An arginine on a helix of Streptomyces holo-ACP synthase lay at the heart of the site studied here, approached by both chains of an antibody Fv. All structures and outcomes were modelled by computer, and none was measured.

Target sequence: MTQPLIGVDVVPLSRVRELTAPGAGPLLGRYLSAAELIASRTPDGAADEAGIAGRLAAKEAVFKLFGAVRRPVPWRGIEVLRGPGGRPGVRLSGKGAELARHAGLGPIDVSISHDAGFAIAVAAASTSHDRTASAPPNGAASGRS

Starting Fv: VH: EVQLEQSGAELMKPGASVKISCKATGYTFTDYAMEWIKQRPGHSLEWIGEIYPENGITYYNEKVKGKVTFTADASSNTAYMQLSSLTSEDSAVYYCARREMGILYWGQGTTLTVSS VL: DIELTQSPATLSVTPGDSVSLSCRASQSVDTVLHWYQQKSHESPRLLIKYATELESGIPSRFSGSGSGTDFTLSINSVETEDFGVYFCQQSDFRTITFGGGTKLDIK

Predicted complex (target, then binder):
């Protein structure tokens, strides 16, 4: 049995400007992998603030799919990079992959949109785990995983 | 010179509401998040939440959801925190702080006393 | 949330002593860990940013070290003006957490 999951998050561009300000270079690397840092530059070499905001919102949206509400986000382990056709794709590694496996997640899709002043991201996947039916009205089936 | 000037001490009764202000000078108010922090006597510092004055987006610590409301007025460079339905548990010093690259730069604090 | 645990809770010393204050994070915060001093009836004052960087105007007897989960604030030759409470702080992307503080008392 698979169940659909959705995660949503919003990132203000002013938060990103804080991370990209002069002298803030080490701070951005806490949240973005080397590949993402490279992908987050405009052709002129400037920081792509909207792209960064979108990646960060997507990482938080993906993290919500894990159901790990009391753990910090494994930022660099949830990579958001340009895939086929220019669409955003998710690559999991390290703790990100471990948490996704524990949650029984299938392939993760993301969609990112921008408005003036912020980015919004939606993440979706199916899980093989029954996260919403653990307390049925007539009692629980015993011995199930 | 960067300064955060908070409104004065408040003595309130249970059940009332109070609004604490934090006026910013010496920097571009809308470029930085404003944080709010609670410190009860004999307790550690507790992060309450933040506001991004540029667009009014707010984030609250789950422990205070429904208790506090943040606003910001860019024309006066002032952030506000309103606390509602006051109880003795709300008695504390409340700080505003400008966040810059994860670092906090603090106002002088506002003492709130809630007593019956 | 990332939990910050400070030790010791209280440290009694004589002026001129050198001391080390500990802050341990429940998960890695890389080097994004800051130290503040709070004297009685005052707001916290920034001492050290990013684990090791001394804030402008802070005496050089203060220093910070560590990365990942274990961090130390050192005071070489404590002066009477140094007594107070010391807090560590980290910022996750959304949340800010503080250590419980170490009170530095005169012996």
């Amino acid at each position: 049995m698979t169940q659909p999951l959705i995660g949503v998050d919003v990132v203000p561009l002013s938060r990103v400007r804080e991370l990209t300000a002069p002298g803030a270079g080490p701070l951005l690397g806490r949240y973005l992998s080397a590949a993402e840092l490279i992908a987050s530059r405009t052709p002129d070499g400037a920081a792509d603030e909207a792209g960064i905001a979108g990646r960060l919102a997507a990482k938080e949206a993906v993290f919500k799919l894990f159901g790990a509400v009391r753990r910090p986000v494994p930022w660099r382990g949830i990579e958001v990079l340009r895939g086929p056709g220019g669409r955003p794709g998710v690559r999991l590694s390290g703790k990100g992959a471990e948490l996704a496996r524990h949650a029984g997640l299938g392939p993760i899709d993301v969609s990112i949109s921008h408005d003036a002043g912020f980015a919004i991201a939606v993440a979706a996947a199916s899980t093989s785990h029954d996260r919403t039916a653990s307390a049925p009205p007539n009692g629980a089936a015993s011995g199930r995983s | 010179e960067v300064q955060l000037e908070q409104s004065g001490a408040e003595l309130m009764k249970p059940g009332a509401s109070v609004k604490i202000s934090c006026k910013a000078t010496g920097y571009t108010f809308t470029d930085y998040a404003m944080e709010w922090i609670k410190q009860r006597p004999g307790h550690s510092l507790e992060w309450i939440g933040e506001i991004y004055p540029e667009n009014g987006i707010t984030y609250y610590n789950e422990k205070v959801k429904g208790k506090v409301t943040f606003t910001a007025d860019a024309s006066s460079n002032t952030a506000y925190m309103q606390l509602s339905s006051l109880t003795s548990e709300d008695s504390a010093v409340y700080y505003c702080a400008r966040r810059e690259m994860g670092i906090l730069y603090w106002g002088q604090g506002t003492t709130l006393t809630v007593s019956s | 949330d990332i939990e910050l645990t400070q030790s010791p809770a209280t440290l009694s010393v004589t002026p001129g002593d050198s001391v080390s204050l500990s802050c341990r994070a429940s998960q890695s915060v890389d080097t994004v860990l800051h130290w503040y001093q709070q004297k009685s009836h005052e707001s916290p004052r920034l001492l050290i940013k990013y684990a090791t960087e001394l804030e402008s105007g802070i005496p050089s007897r203060f220093s910070g070290s560590g990365s990942g989960t274990d961090f130390t604030l050192s005071i070489n030759s404590v002066e009477t003006e140094d007594f107070g409470v010391y807090f560590c702080q980290q910022s996750d992307f959304r949340t800010i957490t503080f250590g419980g503080g170490t009170k530095l008392d005169i012996k």

Numbering runs sequentially along each chain. H: and L: mark the antibody's heavy and light chains, and unprefixed residues, such as that arginine, R15, belong to the target. Each step altered the working design, the best found up to then.

The first step, H:E54I + L:S91G, sent computed binding sharply down. H:E54, in CDR-H2, had formed a salt bridge with R17, which isoleucine cannot do. L:S91, in CDR-L3, had hydrogen bonded to R30 through its backbone, which glycine may have loosened. The variant had no reliable pose, so these explanations were inferences, and the starting Fv remained the working design.

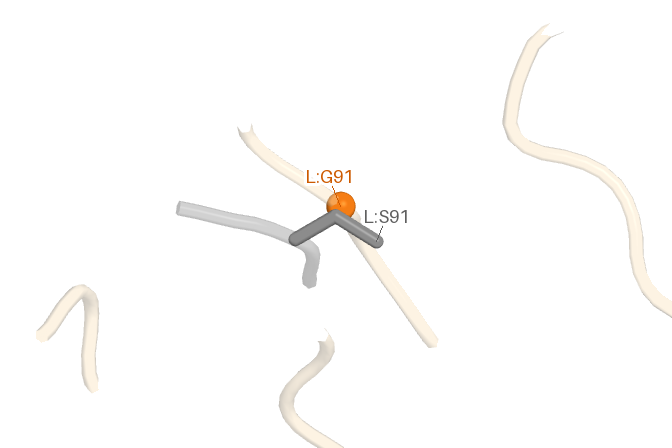
L:S91G, with no target residue near enough to draw; close-ups show old side chains in gray, new ones in orange and target residues in blue. Only one of the repeated predictions is pictured each time, with dashes for its possible hydrogen bonds; the text counts only contacts that most of the models share.

With H:R99Y + L:S91Y, computed binding also fell steeply. H:R99, in CDR-H3, had lain against R15 and E18, tolerating the like charge of the former while pairing with the latter. Tyrosine removed that salt bridge, although without a dependable pose neither change could be singled out.

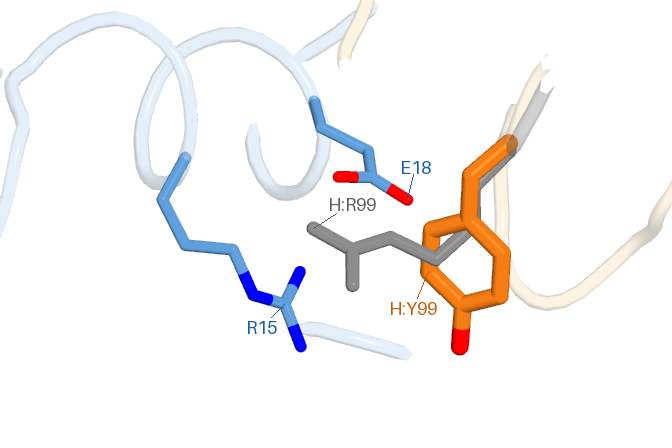
H:R99Y laid onto the earlier pose, beside R15 and E18.

H:R99L + L:V32P brought another large drop in computed binding, and no credible complex. Leucine likewise offered E18 no charge, while proline may have distorted CDR-L1 where L:V32 had rested against the helical residues L27 and R30.

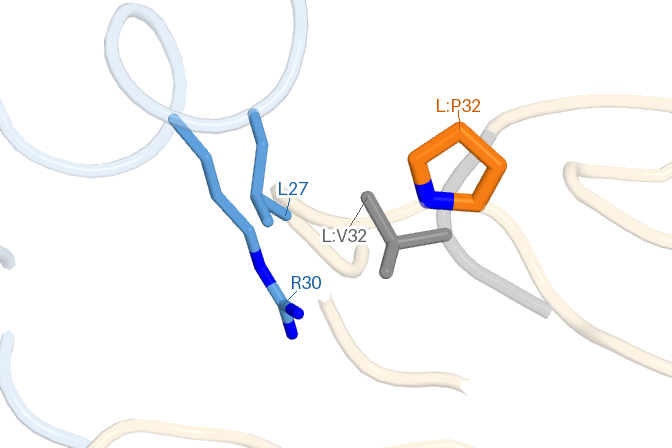
L:V32P laid onto the earlier pose, beside L27 and R30.

Computed binding went far down for L:V32I + L:D92R, which could not be placed with confidence. Isoleucine added bulk where valine met L27 and R30. L:D92 had only grazed R15, R30, Y31 and W75, but reversing its charge near target arginines plausibly caused repulsion.

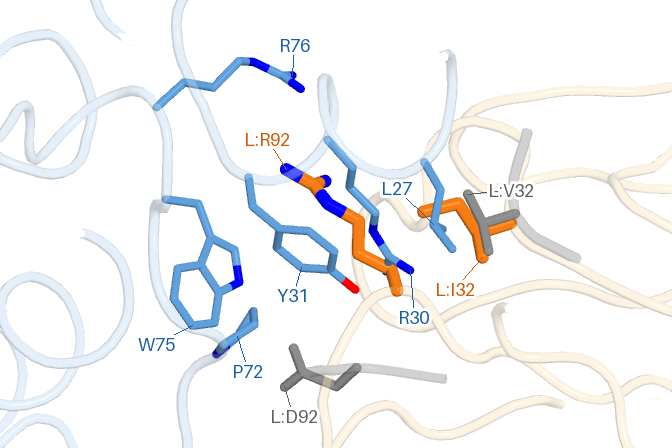
L:V32I + L:D92R laid onto the earlier pose, with L27, R30, Y31, P72, W75 and R76.

The next step, L:V29I + L:R94L, greatly lowered computed binding and left the pose uncertain. L:V29 had scarcely reached R30, whereas L:R94, in CDR-L3, had made salt bridges with D9 and E60 and a hydrogen bond to the V10 backbone. Leucine could make none of these, so it seemed the likelier cause.

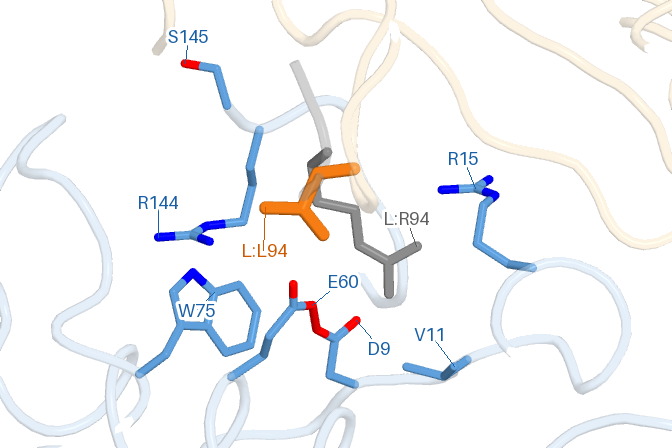
L:R94L among target residues including D9, V11, R15, E60 and W75.

Under H:R99T + L:R94N, computed binding again dropped heavily, with no settled pose. Both replacements were polar but short and neutral, suggesting that hydrogen bonding alone could not replace the pairing of these arginines with E18, D9 and E60.

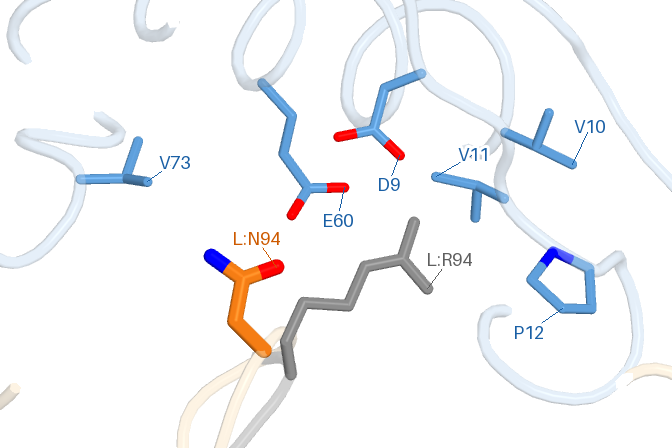
L:R94N laid onto the earlier pose, near D9, V10, V11, P12, E60 and V73.

H:Y59I + L:F93S drove computed binding far down and yielded no trustworthy pose. The L:F93 ring had occupied a pocket lined by V11, R15, L19, Y31, L56, E60 and W75, which serine would leave largely empty. H:Y59 had covered P12 and hydrogen bonded to the V10 backbone, a bond unavailable to isoleucine.

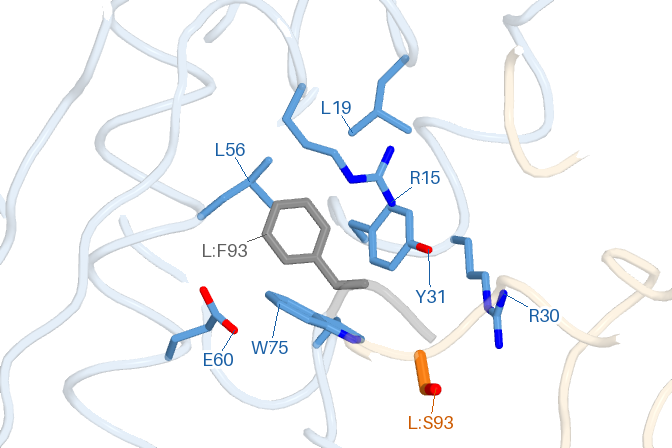
L:F93S laid onto the earlier pose, amid R15, L19, R30, Y31, L56, E60 and W75.

For H:E100K + L:R94I, computed binding declined steeply and the pose was unresolved. H:E100 had only brushed E18, so the effect of reversing its charge was unclear. Isoleucine at L:94 again left D9 and E60 without their partner.

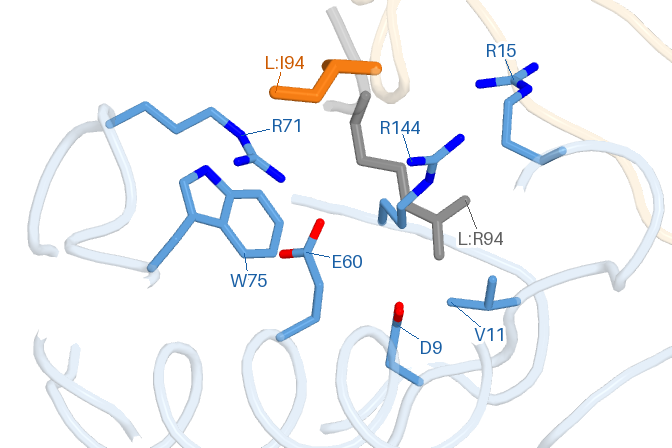
L:R94I with target residues including D9, V11, R15, E60 and W75.

H:Y52K + H:G102P took computed binding sharply down, with no convincing pose. Lysine put a positive charge where a ring had lain against P12 and R15. Proline, which lacks an amide hydrogen and restricts the chain, probably disturbed the backbone hydrogen bond from H:G102 to E18.

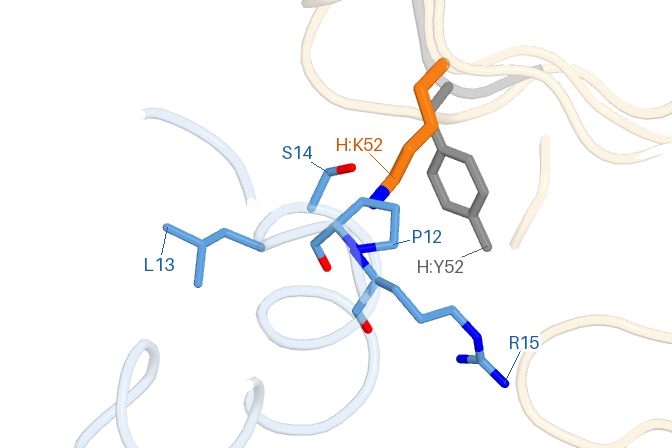
H:Y52K laid onto the earlier pose, beside P12, L13, S14 and R15.

With H:E100Q + L:S28N, computed binding went up, and this variant became the working design. H:Q100 still only brushed E18, and L:N28, like the serine, had no steady target contact. Elsewhere, L:D1 gained a backbone hydrogen bond with R71, and L:F93 lost contact with E60. Removing a negative charge near E18 may have helped, but the contacts gave no clear explanation.

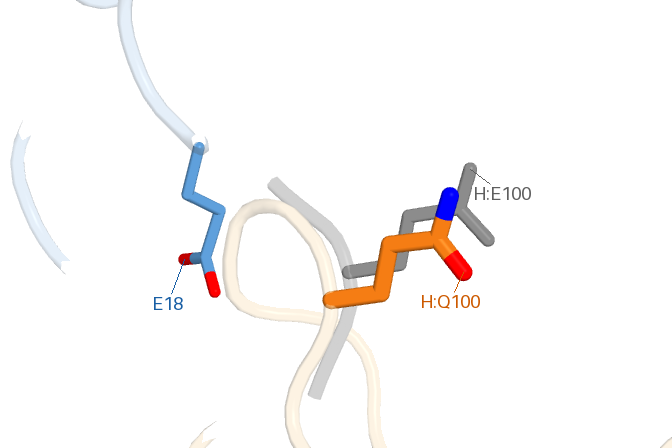
H:E100Q beside E18.

Against this new working design, H:Y52K + L:R94Y cut computed binding severely and gave no reliable pose. Lysine again displaced the ring beside P12 and R15, and tyrosine, despite its size and hydroxyl, could not form salt bridges with D9 and E60.

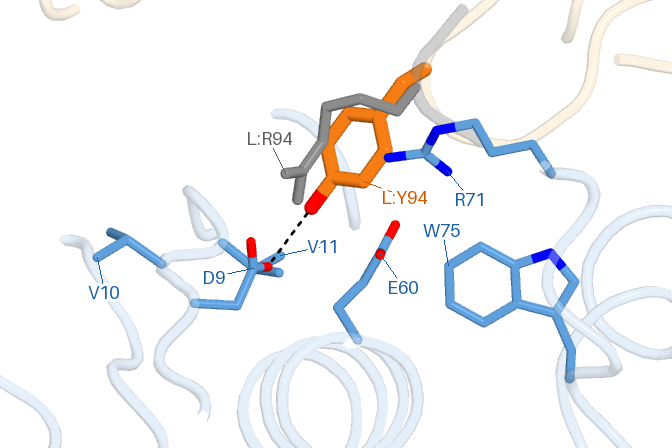
L:R94Y near D9, V10, V11, E60, R71 and W75.

Computed binding fell a long way with H:Y59N + L:F93Y, and the pose was again doubtful. Asparagine was probably too short to reach the V10 backbone. Tyrosine kept a ring at L:93 but added a hydroxyl that the largely hydrophobic pocket may not have accommodated.

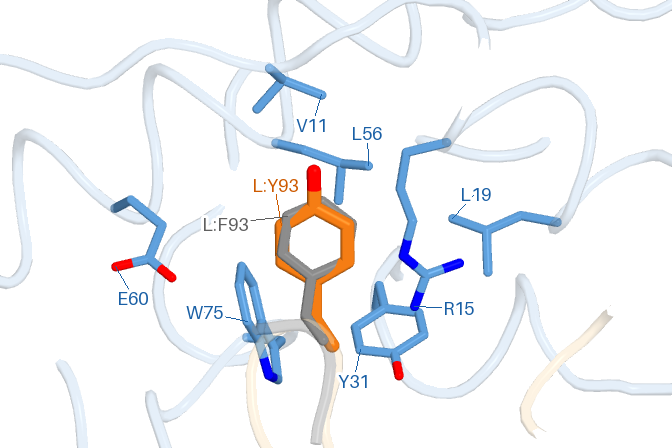
L:F93Y amid V11, R15, L19, Y31, L56, E60 and W75.

H:R99Y + L:S91Y, now made in the updated working design, once more sent computed binding far down without a dependable pose. Beforehand, L:S91 still bonded to R30, but H:R99 was notable only for its like charge near R15, so a lost salt bridge could not readily explain this result.

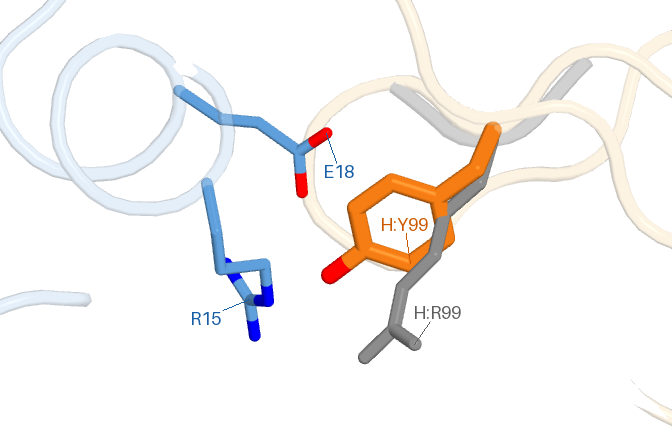
H:R99Y laid onto the working design's pose, beside R15 and E18.

L:Q27D + L:D92W produced a large fall in computed binding and no secure placement. In the working design, L:D92 formed a salt bridge with R71, touched P72 and hydrogen bonded to W75; tryptophan removed its charge and probably crowded the site. Aspartate at L:27 offered less surface to P72 than glutamine had.

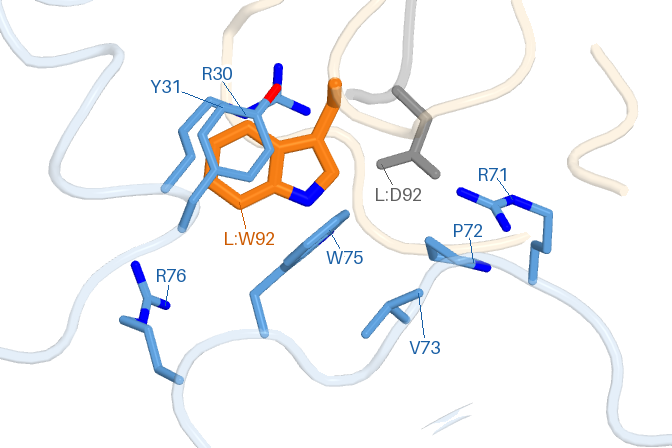
L:D92W laid onto the earlier pose, near R30, Y31, R71, P72, V73, W75 and R76.

H:N55D + L:S91Y raised computed binding, and both changes were carried forward. L:Y91 kept the backbone bond to R30 and added packing against L27, while H:D55 stayed peripheral, lightly touching P12 and S14. Elsewhere, H:M101 met A21, and L:V29 and L:D30 closed on R30, while H:Y52 left P12 and H:Y59 lost its bond to V10. Tyrosine was thus acceptable at L:91, which cast suspicion on H:R99Y in the earlier pairings, though the gain belonged to the pair.

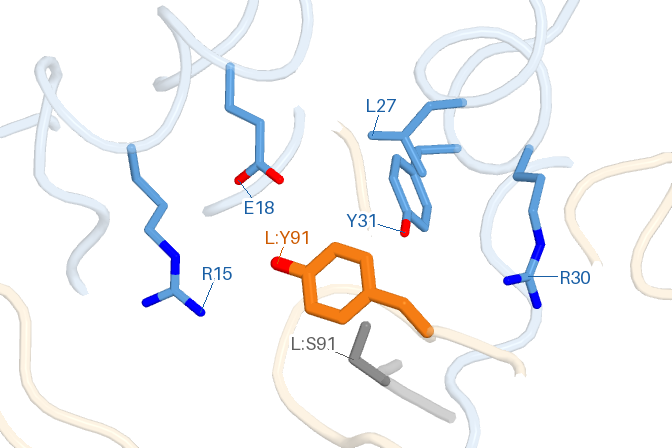
L:S91Y with R15, E18, L27, R30 and Y31.

After H:M101L + L:Q27W, computed binding rose again, and both changes were kept. H:L101 preserved the backbone bond to E18 and the contact with A24, exchanging A21 for G23. Where glutamine had met only P72, L:W27 spread over P72, P74 and K95. A broad indole suits proline rings and the aliphatic stem of lysine, a plausible source of the gain, although neither change was tested alone.

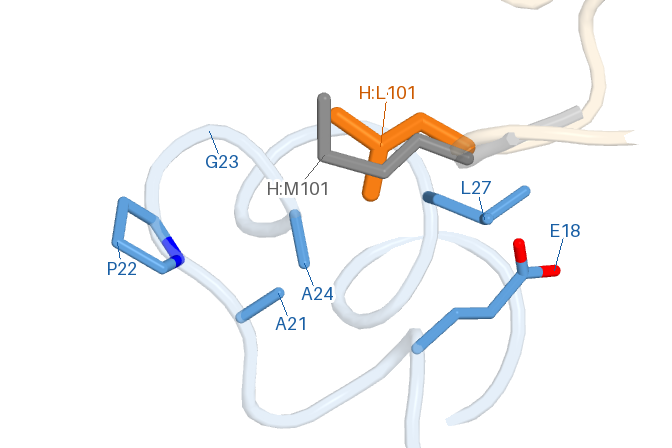
H:M101L beside E18, A21, P22, G23, A24 and L27.

That variant was the best overall. It carried H:N55D + H:E100Q + H:M101L + L:Q27W + L:S28N + L:S91Y, with a confidently modelled interface and computed binding far above the start.

Final Fv: VH: EVQLEQSGAELMKPGASVKISCKATGYTFTDYAMEWIKQRPGHSLEWIGEIYPEDGITYYNEKVKGKVTFTADASSNTAYMQLSSLTSEDSAVYYCARRQLGILYWGQGTTLTVSS VL: DIELTQSPATLSVTPGDSVSLSCRASWNVDTVLHWYQQKSHESPRLLIKYATELESGIPSRFSGSGSGTDFTLSINSVETEDFGVYFCQQYDFRTITFGGGTKLDIK

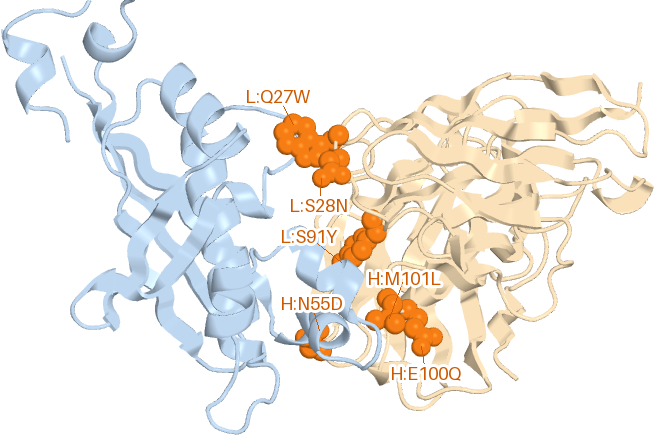
The final complex, with the target in pale blue, the Fv in pale orange and the changed side chains as orange spheres.

For this target, the predictions favored phenylalanine at L:93, finally enclosed by V11, R15, V16, Y31, L56 and W75, and tyrosines at H:52 and H:59 beside R15. They favored H:R99 opposite E18 and H:E54 opposite R17, with backbone bonds from H:101 to E18 and from L:91 to R30 and Y31. Arginine was also preferred at L:94, although it ended against V73 and W75, so its original salt bridges may not have been the whole reason. Around this core, the preferred design placed tryptophan at L:27 over the P72–P74 loop, tyrosine at L:91, leucine at H:101, valine at L:32, neutral glutamine at H:100, and aspartates at H:55 and L:30, facing S14 and R76 respectively. Because changes came in pairs, the cautions remained provisional: the predictions disfavored replacing H:R99 or L:R94, shrinking or hydroxylating L:F93, putting lysine at H:52, arginine or tryptophan at L:92, or proline at H:102 or L:32.